# Mutating a minibinder against NusB

The starting design was a three-helix minibinder of 65 residues that laid its first helix across a largely helical face of NusB, a transcription antitermination protein from Gammaproteobacteria.

NusB sequence: MQKPVPNAPRAPRQQANTPASRHKARRFAMQGVYEWQLSGNDPFEIEARYRVENAMHKVDLAYFHELLQQTTRRALELDAVYEPFLDRKIDQLNPVERSILRIGCYELVHHIEIPYPIVLDEAIELAKDFGATDSFKYINSILDEVAKKVRQTERNARKS

Starting binder: MTDFQFEKLRFYALQAAGDPEAFEELERLVREYRRAVDAGGGDVDPEIAERLLRRAERVVRRLAR

The two are predicted to dock like this:
Amino acid sequence: MQKPVPNAPRAPRQQANTPASRHKARRFAMQGVYEWQLSGNDPFEIEARYRVENAMHKVDLAYFHELLQQTTRRALELDAVYEPFLDRKIDQLNPVERSILRIGCYELVHHIEIPYPIVLDEAIELAKDFGATDSFKYINSILDEVAKKVRQTERNARKS
Amino acid sequence: MTDFQFEKLRFYALQAAGDPEAFEELERLVREYRRAVDAGGGDVDPEIAERLLRRAERVVRRLAR
Repeated sequence: MQKPVPNAPRAPRQQANTPASRHKARRFAMQGVYEWQLSGNDPFEIEARYRVENAMHKVDLAYFHELLQQTTRRALELDAVYEPFLDRKIDQLNPVERSILRIGCYELVHHIEIPYPIVLDEAIELAKDFGATDSFKYINSILDEVAKKVRQTERNARKS
Repeated sequence: MTDFQFEKLRFYALQAAGDPEAFEELERLVREYRRAVDAGGGDVDPEIAERLLRRAERVVRRLAR
């Protein structure tokens, strides 16, 4: 009597995947990637702590998990994507900007179903909320150059 | 607004994790903010919240130098 019946109804989701829930997922993922950059702690342990310490009922938890785990796993790949467009050595990049660029590049390369203007807008919002006063301009410039390279077809279709 | 301000204050403390004195100062500000929210019944005087965030930001800016 303790096994679930085959084909039992799934529990209802509390929240649909919405732009707001994905925005919150990106926000926590940026903070988690920043913490990982600083500490080197296991991203799985960082994620578990964030879920306990924060109100997460309005967050797209699956996307938060994906962004944090995949961005940290692919960090060197993602650095290679944006590094050609930096105006300074990658060692000198502000760590908040690095976290934002890593997530933005992950979405540009690995989530082609997300329109690149959305990726850029979300990264700009993170930079405005957590970065230095003008970081959003620098982030926008770099990610726009990345999009020219990795989203050529979409970008050409959007030009008037 | 209160949830996002608290989130930012905690992120400032994270930025100071490599400096024990700055980290402790920022953690004290986090606790002060939480007490202010509790004293206000889940709401916080916007001037208090702004002052705490400005103090936290100054600590972090000092470390960036």

At the centre, binder Phe11 sat among NusB Met30, Gln31, Tyr34, Val96 and Phe130. On one side, binder Phe4 rested against target Arg27, Asp129 and Phe130, while binder Glu7 paired with Arg27. On the other, binder Leu14, Gln15 and Ala17 together covered target Tyr34, Glu35 and Leu38. Binder Arg10 formed a salt bridge with target Glu53.

All structures here were predicted, and every change in binding was computed from them rather than measured.

## Trial 1: p.Gly18Pro, p.Glu27Arg, p.Ile48Glu

With p.Gly18Pro, p.Glu27Arg and p.Ile48Glu, the binder was predicted to bind far worse than the starting design. None of these positions had touched NusB consistently, yet the variant could not be placed reliably. A rigid proline in the loop or altered charges in the second and third helices may have disturbed the fold.

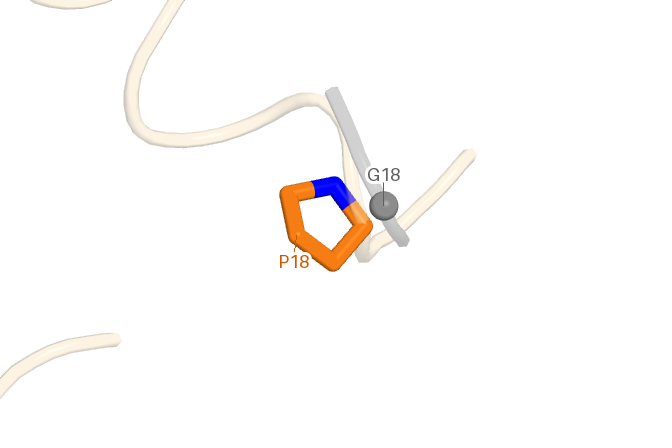
The p.Gly18Pro site, old residue in gray and new in orange, with no target residue (otherwise blue) close enough to draw. The close-ups each come from a single predicted structure, whose polar contacts are dashed; the text counts only contacts that most of the models share.

## Trial 2: p.Leu14Phe

The single mutation p.Leu14Phe made predicted binding much worse. Leucine had lain against NusB Tyr34 and Glu35, whereas phenylalanine gave no dependable complex. Both are hydrophobic, so the difficulty was probably the size and shape of the ring.

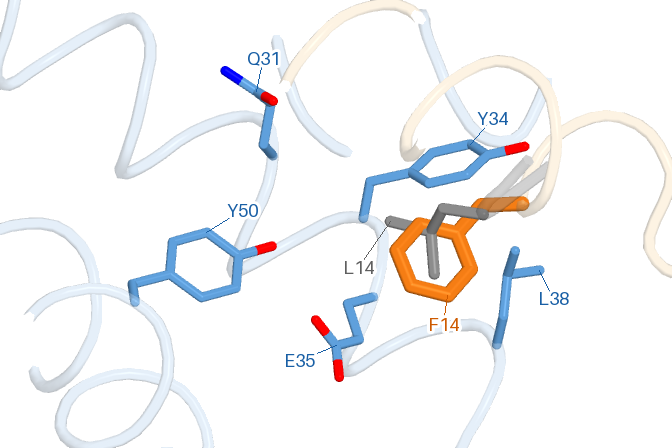
Binder p.Leu14Phe beside NusB Gln31, Tyr34, Glu35, Leu38 and Tyr50.

## Trial 3: p.Leu14Arg

The p.Leu14Arg variant was also predicted to bind far worse. Arginine could in principle pair with target Glu35, but no convincing arrangement emerged. Its charged tip was presumably a poor exchange for leucine's compact contact with target Tyr34.

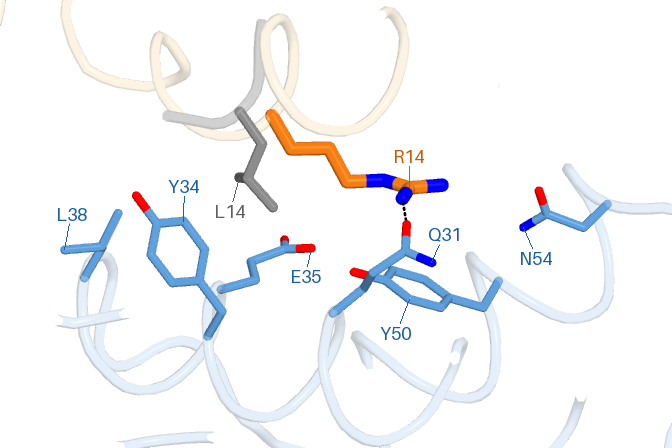
Binder p.Leu14Arg with NusB Tyr34, Glu35, Leu38, Tyr50 and Asn54.

## Trial 4: p.Phe4Ala, p.Glu7Pro, p.Gln15Ala

Combining p.Phe4Ala, p.Glu7Pro and p.Gln15Ala sharply worsened predicted binding and left the docking uncertain. The alanines removed side chains that had met NusB Phe130 and Tyr34. Proline removed the carboxylate that had engaged target Arg27 and Gln31, and could also have distorted the helix. Any of these might have been responsible.

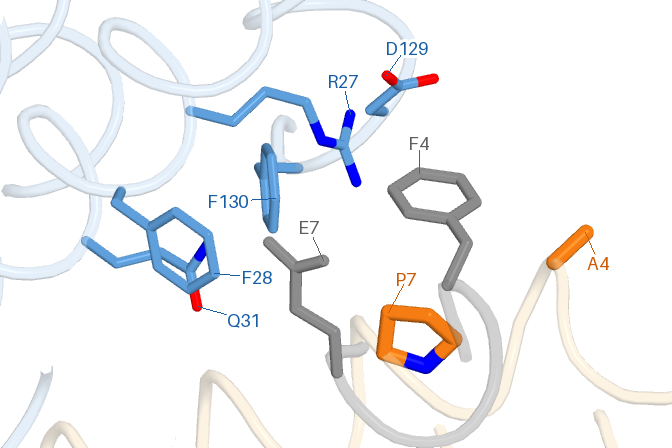
Binder p.Glu7Pro and p.Phe4Ala near NusB Arg27, Phe28, Gln31, Asp129 and Phe130.

## Trial 5: p.Phe4Asp, p.Glu7Tyr, p.Phe11Ile

A design carrying p.Phe4Asp, p.Glu7Tyr and p.Phe11Ile was predicted to bind much worse, with no trustworthy placement. In the original arrangement, aspartate would face the like charge of NusB Asp129, tyrosine could not keep the salt bridge to target Arg27, and isoleucine would fill less of the central pocket. The trial did not separate these possibilities.

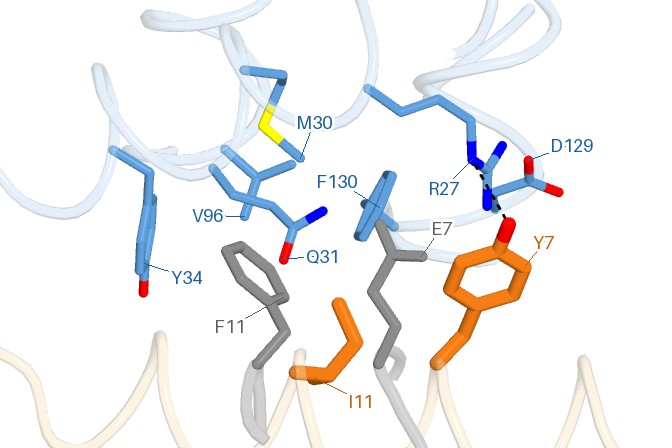
Binder p.Phe11Ile and p.Glu7Tyr among NusB Arg27, Met30, Gln31, Tyr34 and Phe130.

## Trial 6: p.Phe4Leu

With p.Phe4Leu alone, the binder was predicted to bind better, and it became the current lead. Leucine kept the contacts with NusB Arg27, Asp129 and Phe130, and binder Lys8 now reached Asp129 too. The site evidently did not need an aromatic ring, and a smaller hydrophobic group may have let the helix settle more comfortably.

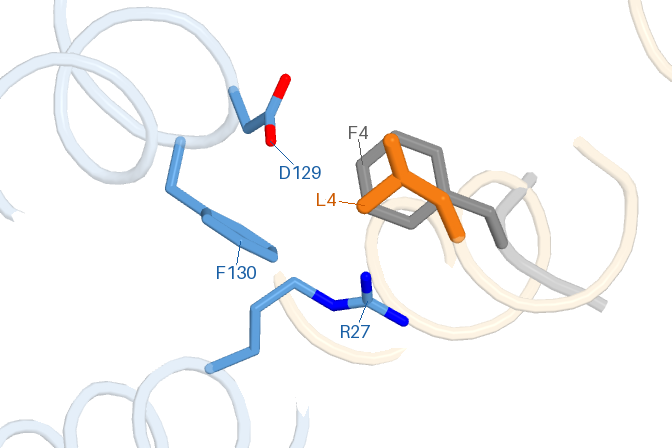
Binder p.Phe4Leu against NusB Arg27, Asp129 and Phe130.

## Trial 7: p.Arg10Trp

Introducing p.Arg10Trp made predicted binding far worse. In the current lead, binder Arg10 hydrogen-bonded to NusB Asn54, having left its earlier partner, Glu53. The tryptophan variant found no well-defined position, suggesting that a bulky, rigid ring suited this polar edge poorly.

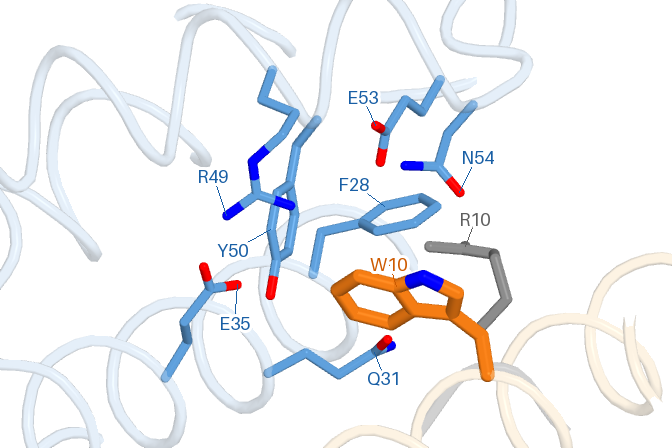
Binder p.Arg10Trp near NusB Phe28, Gln31, Tyr50, Glu53 and Asn54.

## Trial 8: p.Thr2Asp, p.Arg10Lys, p.Tyr12Ala, p.Ala64Arg

Together, p.Thr2Asp, p.Arg10Lys, p.Tyr12Ala and p.Ala64Arg gave better predicted binding, and all were carried into the current lead. Where threonine had made no lasting contact, Asp2 formed salt bridges with NusB Lys24 and Arg27. Binder Lys10 kept the hydrogen bond to target Asn54, Arg64 newly touched target Ala132, and position 12 stayed out of the interface. Binder Lys8 also gained a salt bridge to target Asp129. The added charge pairing is a plausible explanation, although no mutation was tested alone.

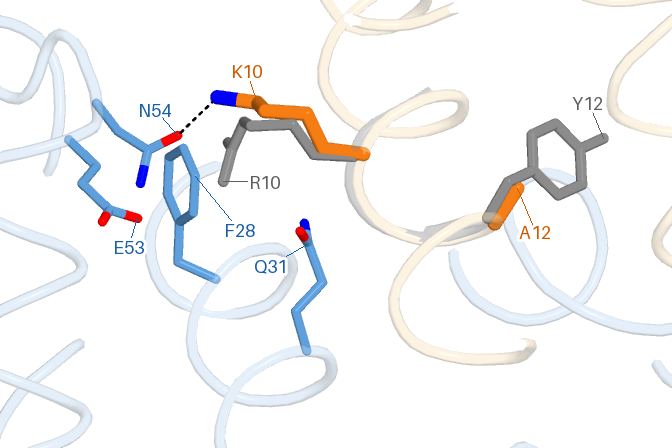
Binder p.Arg10Lys and p.Tyr12Ala with NusB Phe28, Gln31, Glu53 and Asn54.

## Trial 9: p.Phe11Asn

The p.Phe11Asn variant was predicted to bind far worse than the current lead. Phenylalanine had nestled among NusB Met30, Gln31, Tyr34, Val96 and Phe130, and without it no reliable complex formed. A small amide would probably leave this mostly hydrophobic pocket underfilled and be costly to bury.

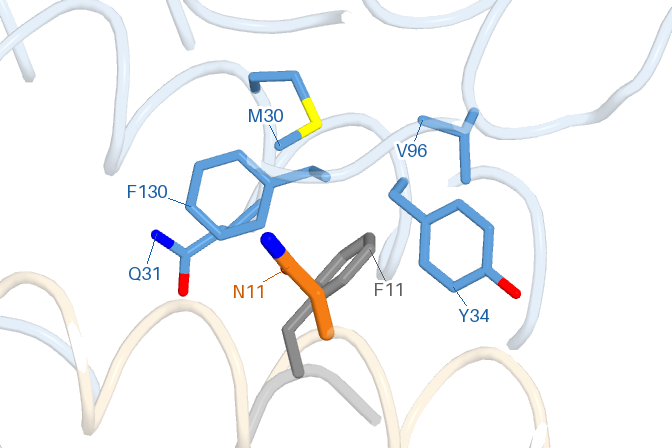
Binder p.Phe11Asn, overlaid on the earlier pose, among NusB Met30, Gln31, Tyr34, Val96 and Phe130.

## Trial 10: p.Leu14Arg

Repeated on the current lead, p.Leu14Arg worsened predicted binding, though this time the complex was interpretable. Arginine formed a salt bridge with NusB Glu35, hydrogen-bonded to Gln31 and Tyr50, and leaned on Tyr50. However, it gave up leucine's packing against target Tyr34 and Leu38 and approached the positive charge of target Arg49. The new polar bonds apparently did not repay those costs.

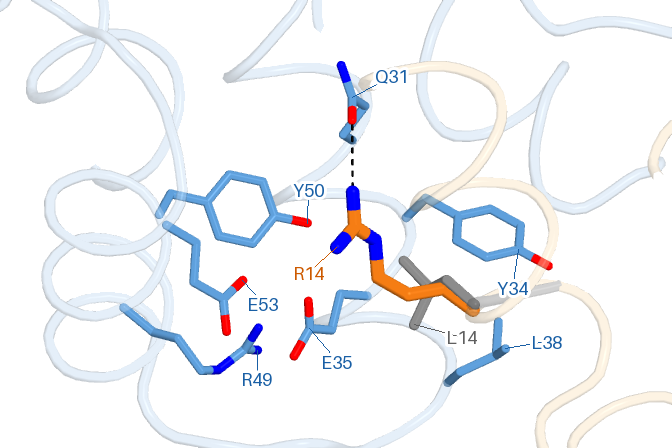
Binder p.Leu14Arg amid NusB Gln31, Tyr34, Glu35, Leu38, Arg49 and Tyr50.

## Trial 11: p.Leu4Phe, p.Glu7Asp, p.Leu14Glu, p.Ala17Phe

Predicted binding was much worse with p.Leu4Phe, p.Glu7Asp, p.Leu14Glu and p.Ala17Phe. The binder adopted a different pose, in which none of the mutated residues held a contact with NusB. Reverting position 4 undid an earlier gain, and Glu14 may have been repelled by target Glu35, but the shift could not be assigned to one mutation.

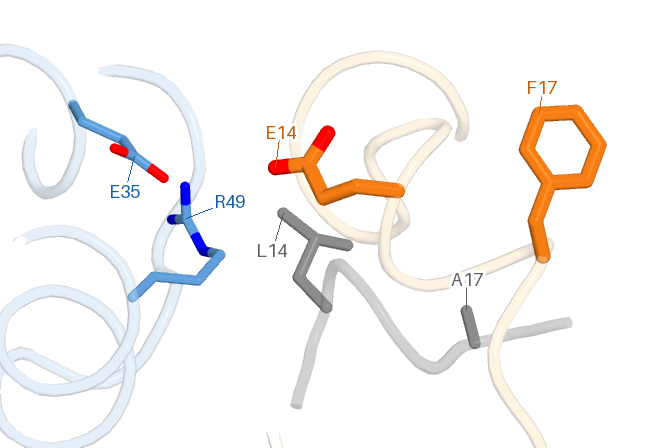
Binder p.Leu14Glu and p.Ala17Phe near NusB Glu35 and Arg49, with the old binder overlaid on the new pose.

## Trial 12: p.Asp2Ala, p.Ala13Met, p.Gln15Asn

The combination of p.Asp2Ala, p.Ala13Met and p.Gln15Asn was predicted to bind far worse. Ala2 lost the salt bridges to NusB Lys24 and Arg27, Met13 found no steady partner, and Asn15 exchanged packing against target Tyr34 for a hydrogen bond. Elsewhere, binder Lys8 lost its salt bridge, Leu14 left target Leu38, and Arg64 left target Ala132. The interface seemed to have loosened at both ends.

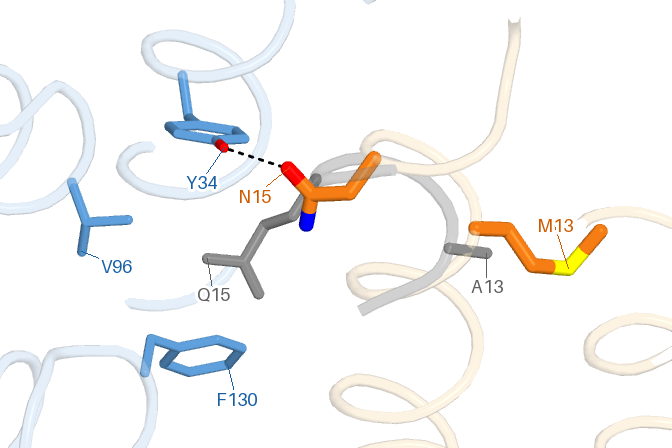
Binder p.Gln15Asn and p.Ala13Met with NusB Tyr34, Val96 and Phe130.

## Trial 13: p.Phe11Leu

On its own, p.Phe11Leu made predicted binding far worse. Leucine still touched NusB Tyr34 and Phe130 but no longer reached Met30, Gln31 or Val96. Binder Glu7 picked up packing against target Gln31 and Phe130, while the binder's Lys8 salt bridge and Arg64 contact disappeared. The substitution that had helped at position 4 seemed here to leave too much of the pocket empty.

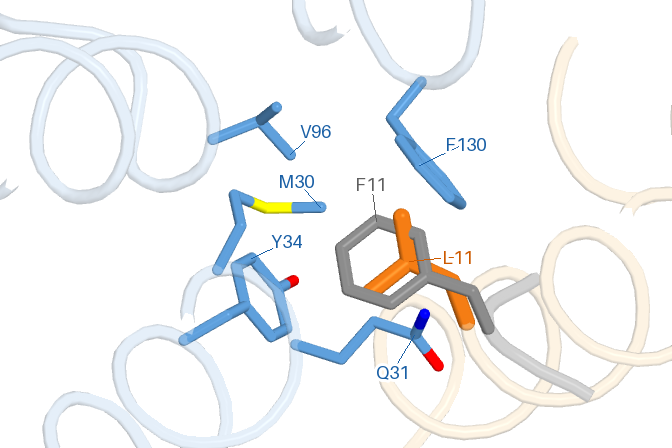
Binder p.Phe11Leu among NusB Met30, Gln31, Tyr34, Val96 and Phe130.

## Trial 14: p.Leu26Ala, p.Asp43Glu, p.Val59Ile

With p.Leu26Ala, p.Asp43Glu and p.Val59Ile, the design was predicted to bind better and became the current lead. These residues lay in the binder's second helix, a loop and the third helix, respectively, with no persistent NusB contact before or after. The contacts did not explain the gain, though an effect on the binder's own fold is possible.

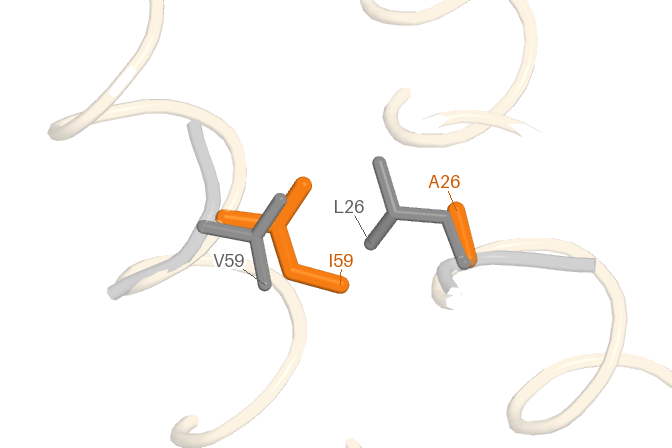
Binder p.Leu26Ala and p.Val59Ile, with no NusB residue near enough to draw.

## Trial 15: p.Glu7Asp, p.Lys8Phe, p.Leu14Lys, p.Ala17Lys

The mutations p.Glu7Asp, p.Lys8Phe, p.Leu14Lys and p.Ala17Lys greatly worsened predicted binding and left the binder's position unresolved. Aspartate may have been too short to engage NusB Arg27 and Gln31 as glutamate had, and phenylalanine could not form a salt bridge with target Asp129. The new lysines also put charge where nonpolar residues had faced target Leu38.

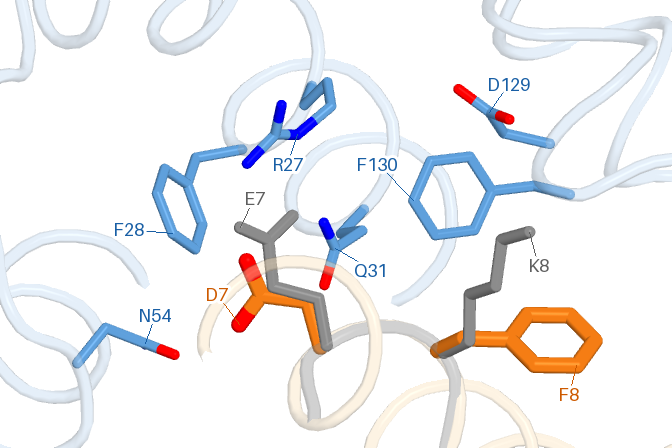
Binder p.Glu7Asp and p.Lys8Phe, overlaid on the earlier pose, near NusB Arg27, Gln31, Asp129 and Phe130.

## Trial 16: p.Leu4Phe, p.Glu7Gln, p.Lys8Asn, p.Leu14Ala

A variant with p.Leu4Phe, p.Glu7Gln, p.Lys8Asn and p.Leu14Ala was predicted to bind much worse and yielded no credible complex. Neutral amides replaced the charged partners of NusB Arg27 and Asp129, the bulkier ring returned at position 4, and alanine offered little to cover target Tyr34 and Leu38. Several losses probably added up.

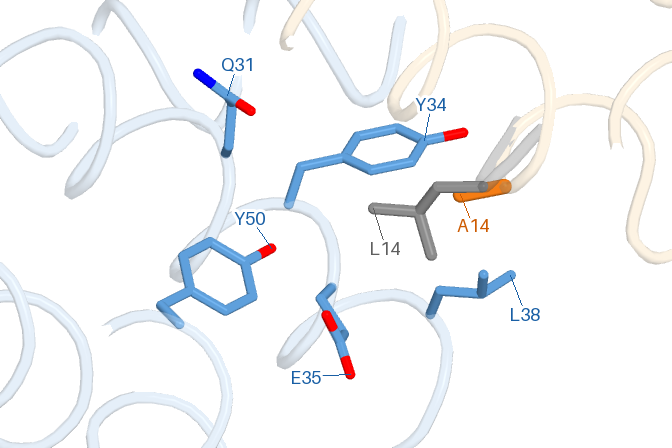
Binder p.Leu14Ala, overlaid on the earlier pose, beside NusB Tyr34, Glu35, Leu38 and Tyr50.

## Trial 17: p.Phe11Met

After p.Phe11Met, the binder was predicted to bind worse. Methionine retained NusB Met30, Gln31, Tyr34 and Phe130 but missed Val96. The salt bridges to target Lys24 and Asp129 were lost, as was binder Leu14's contact with Leu38. The penalty was milder than those of leucine or asparagine in the previous lead, perhaps because a long nonpolar chain better approximated the ring's reach.

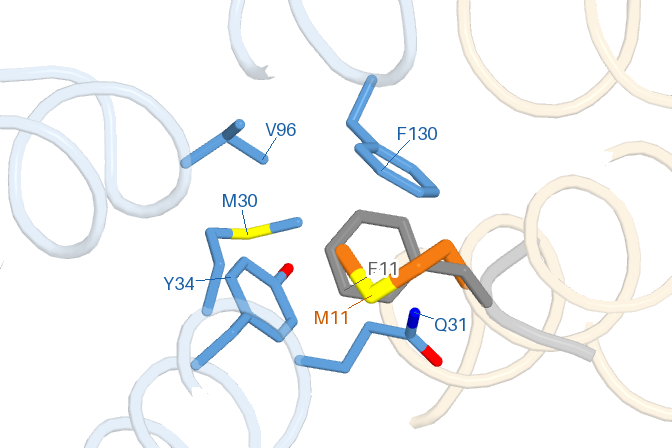
Binder p.Phe11Met surrounded by NusB Met30, Gln31, Tyr34, Val96 and Phe130.

## Trial 18: p.Phe11Leu, p.Leu14Ala, p.Arg64Thr

Combining p.Phe11Leu, p.Leu14Ala and p.Arg64Thr gave far worse predicted binding, without a reliable docking. Leucine at position 11 had already been damaging alone. Trimming binder Leu14 and replacing the arginine that touched NusB Ala132 may have compounded the loss.

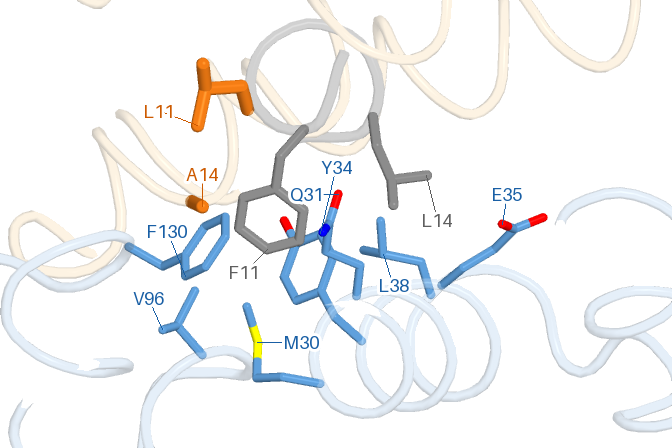
Binder p.Phe11Leu and p.Leu14Ala with NusB Met30, Tyr34, Leu38, Val96 and Phe130.

## The resulting design and what NusB asks of a binder

The best design came from trial 14 and was predicted to bind far better than the start, with a confidently modelled interface. It carried p.Thr2Asp, p.Phe4Leu, p.Arg10Lys, p.Tyr12Ala, p.Leu26Ala, p.Asp43Glu, p.Val59Ile and p.Ala64Arg.

Final binder: MDDLQFEKLKFAALQAAGDPEAFEEAERLVREYRRAVDAGGGEVDPEIAERLLRRAERIVRRLRR

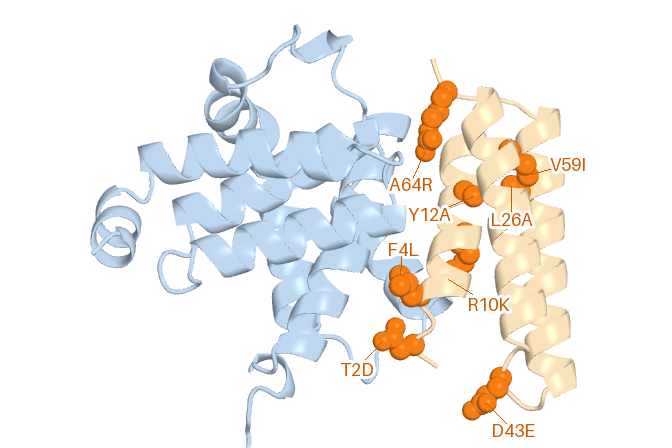
The final complex, with NusB pale blue, the binder pale orange and side chains that differ from the start as orange spheres.

The predictions favored a hydrophobic stripe along the binder's first helix. Its centre was Phe11, filling the pocket lined by NusB Met30, Tyr34, Val96 and Phe130. Leucine was preferred to phenylalanine on both flanks, at position 4 against target Phe130 and at position 14 against target Tyr34 and Leu38.

Around that stripe, the favored designs matched the target's charges, with binder Asp2 facing NusB Lys24 and Arg27, binder Glu7 sharing Arg27, and binder Lys8 facing NusB Asp129. They also kept a flexible basic residue at position 10 near target Asn54, Gln15 against target Tyr34, and Arg64 near target Ala132. Most of these positions were changed only in groups, so their individual worth was less certain.

The predictions argued most clearly against a smaller or polar residue at binder position 11, a ring or a charge at position 14, and tryptophan at position 10. More tentatively, they disfavored removing the flanking salt bridges or placing proline in or just after the binding helix.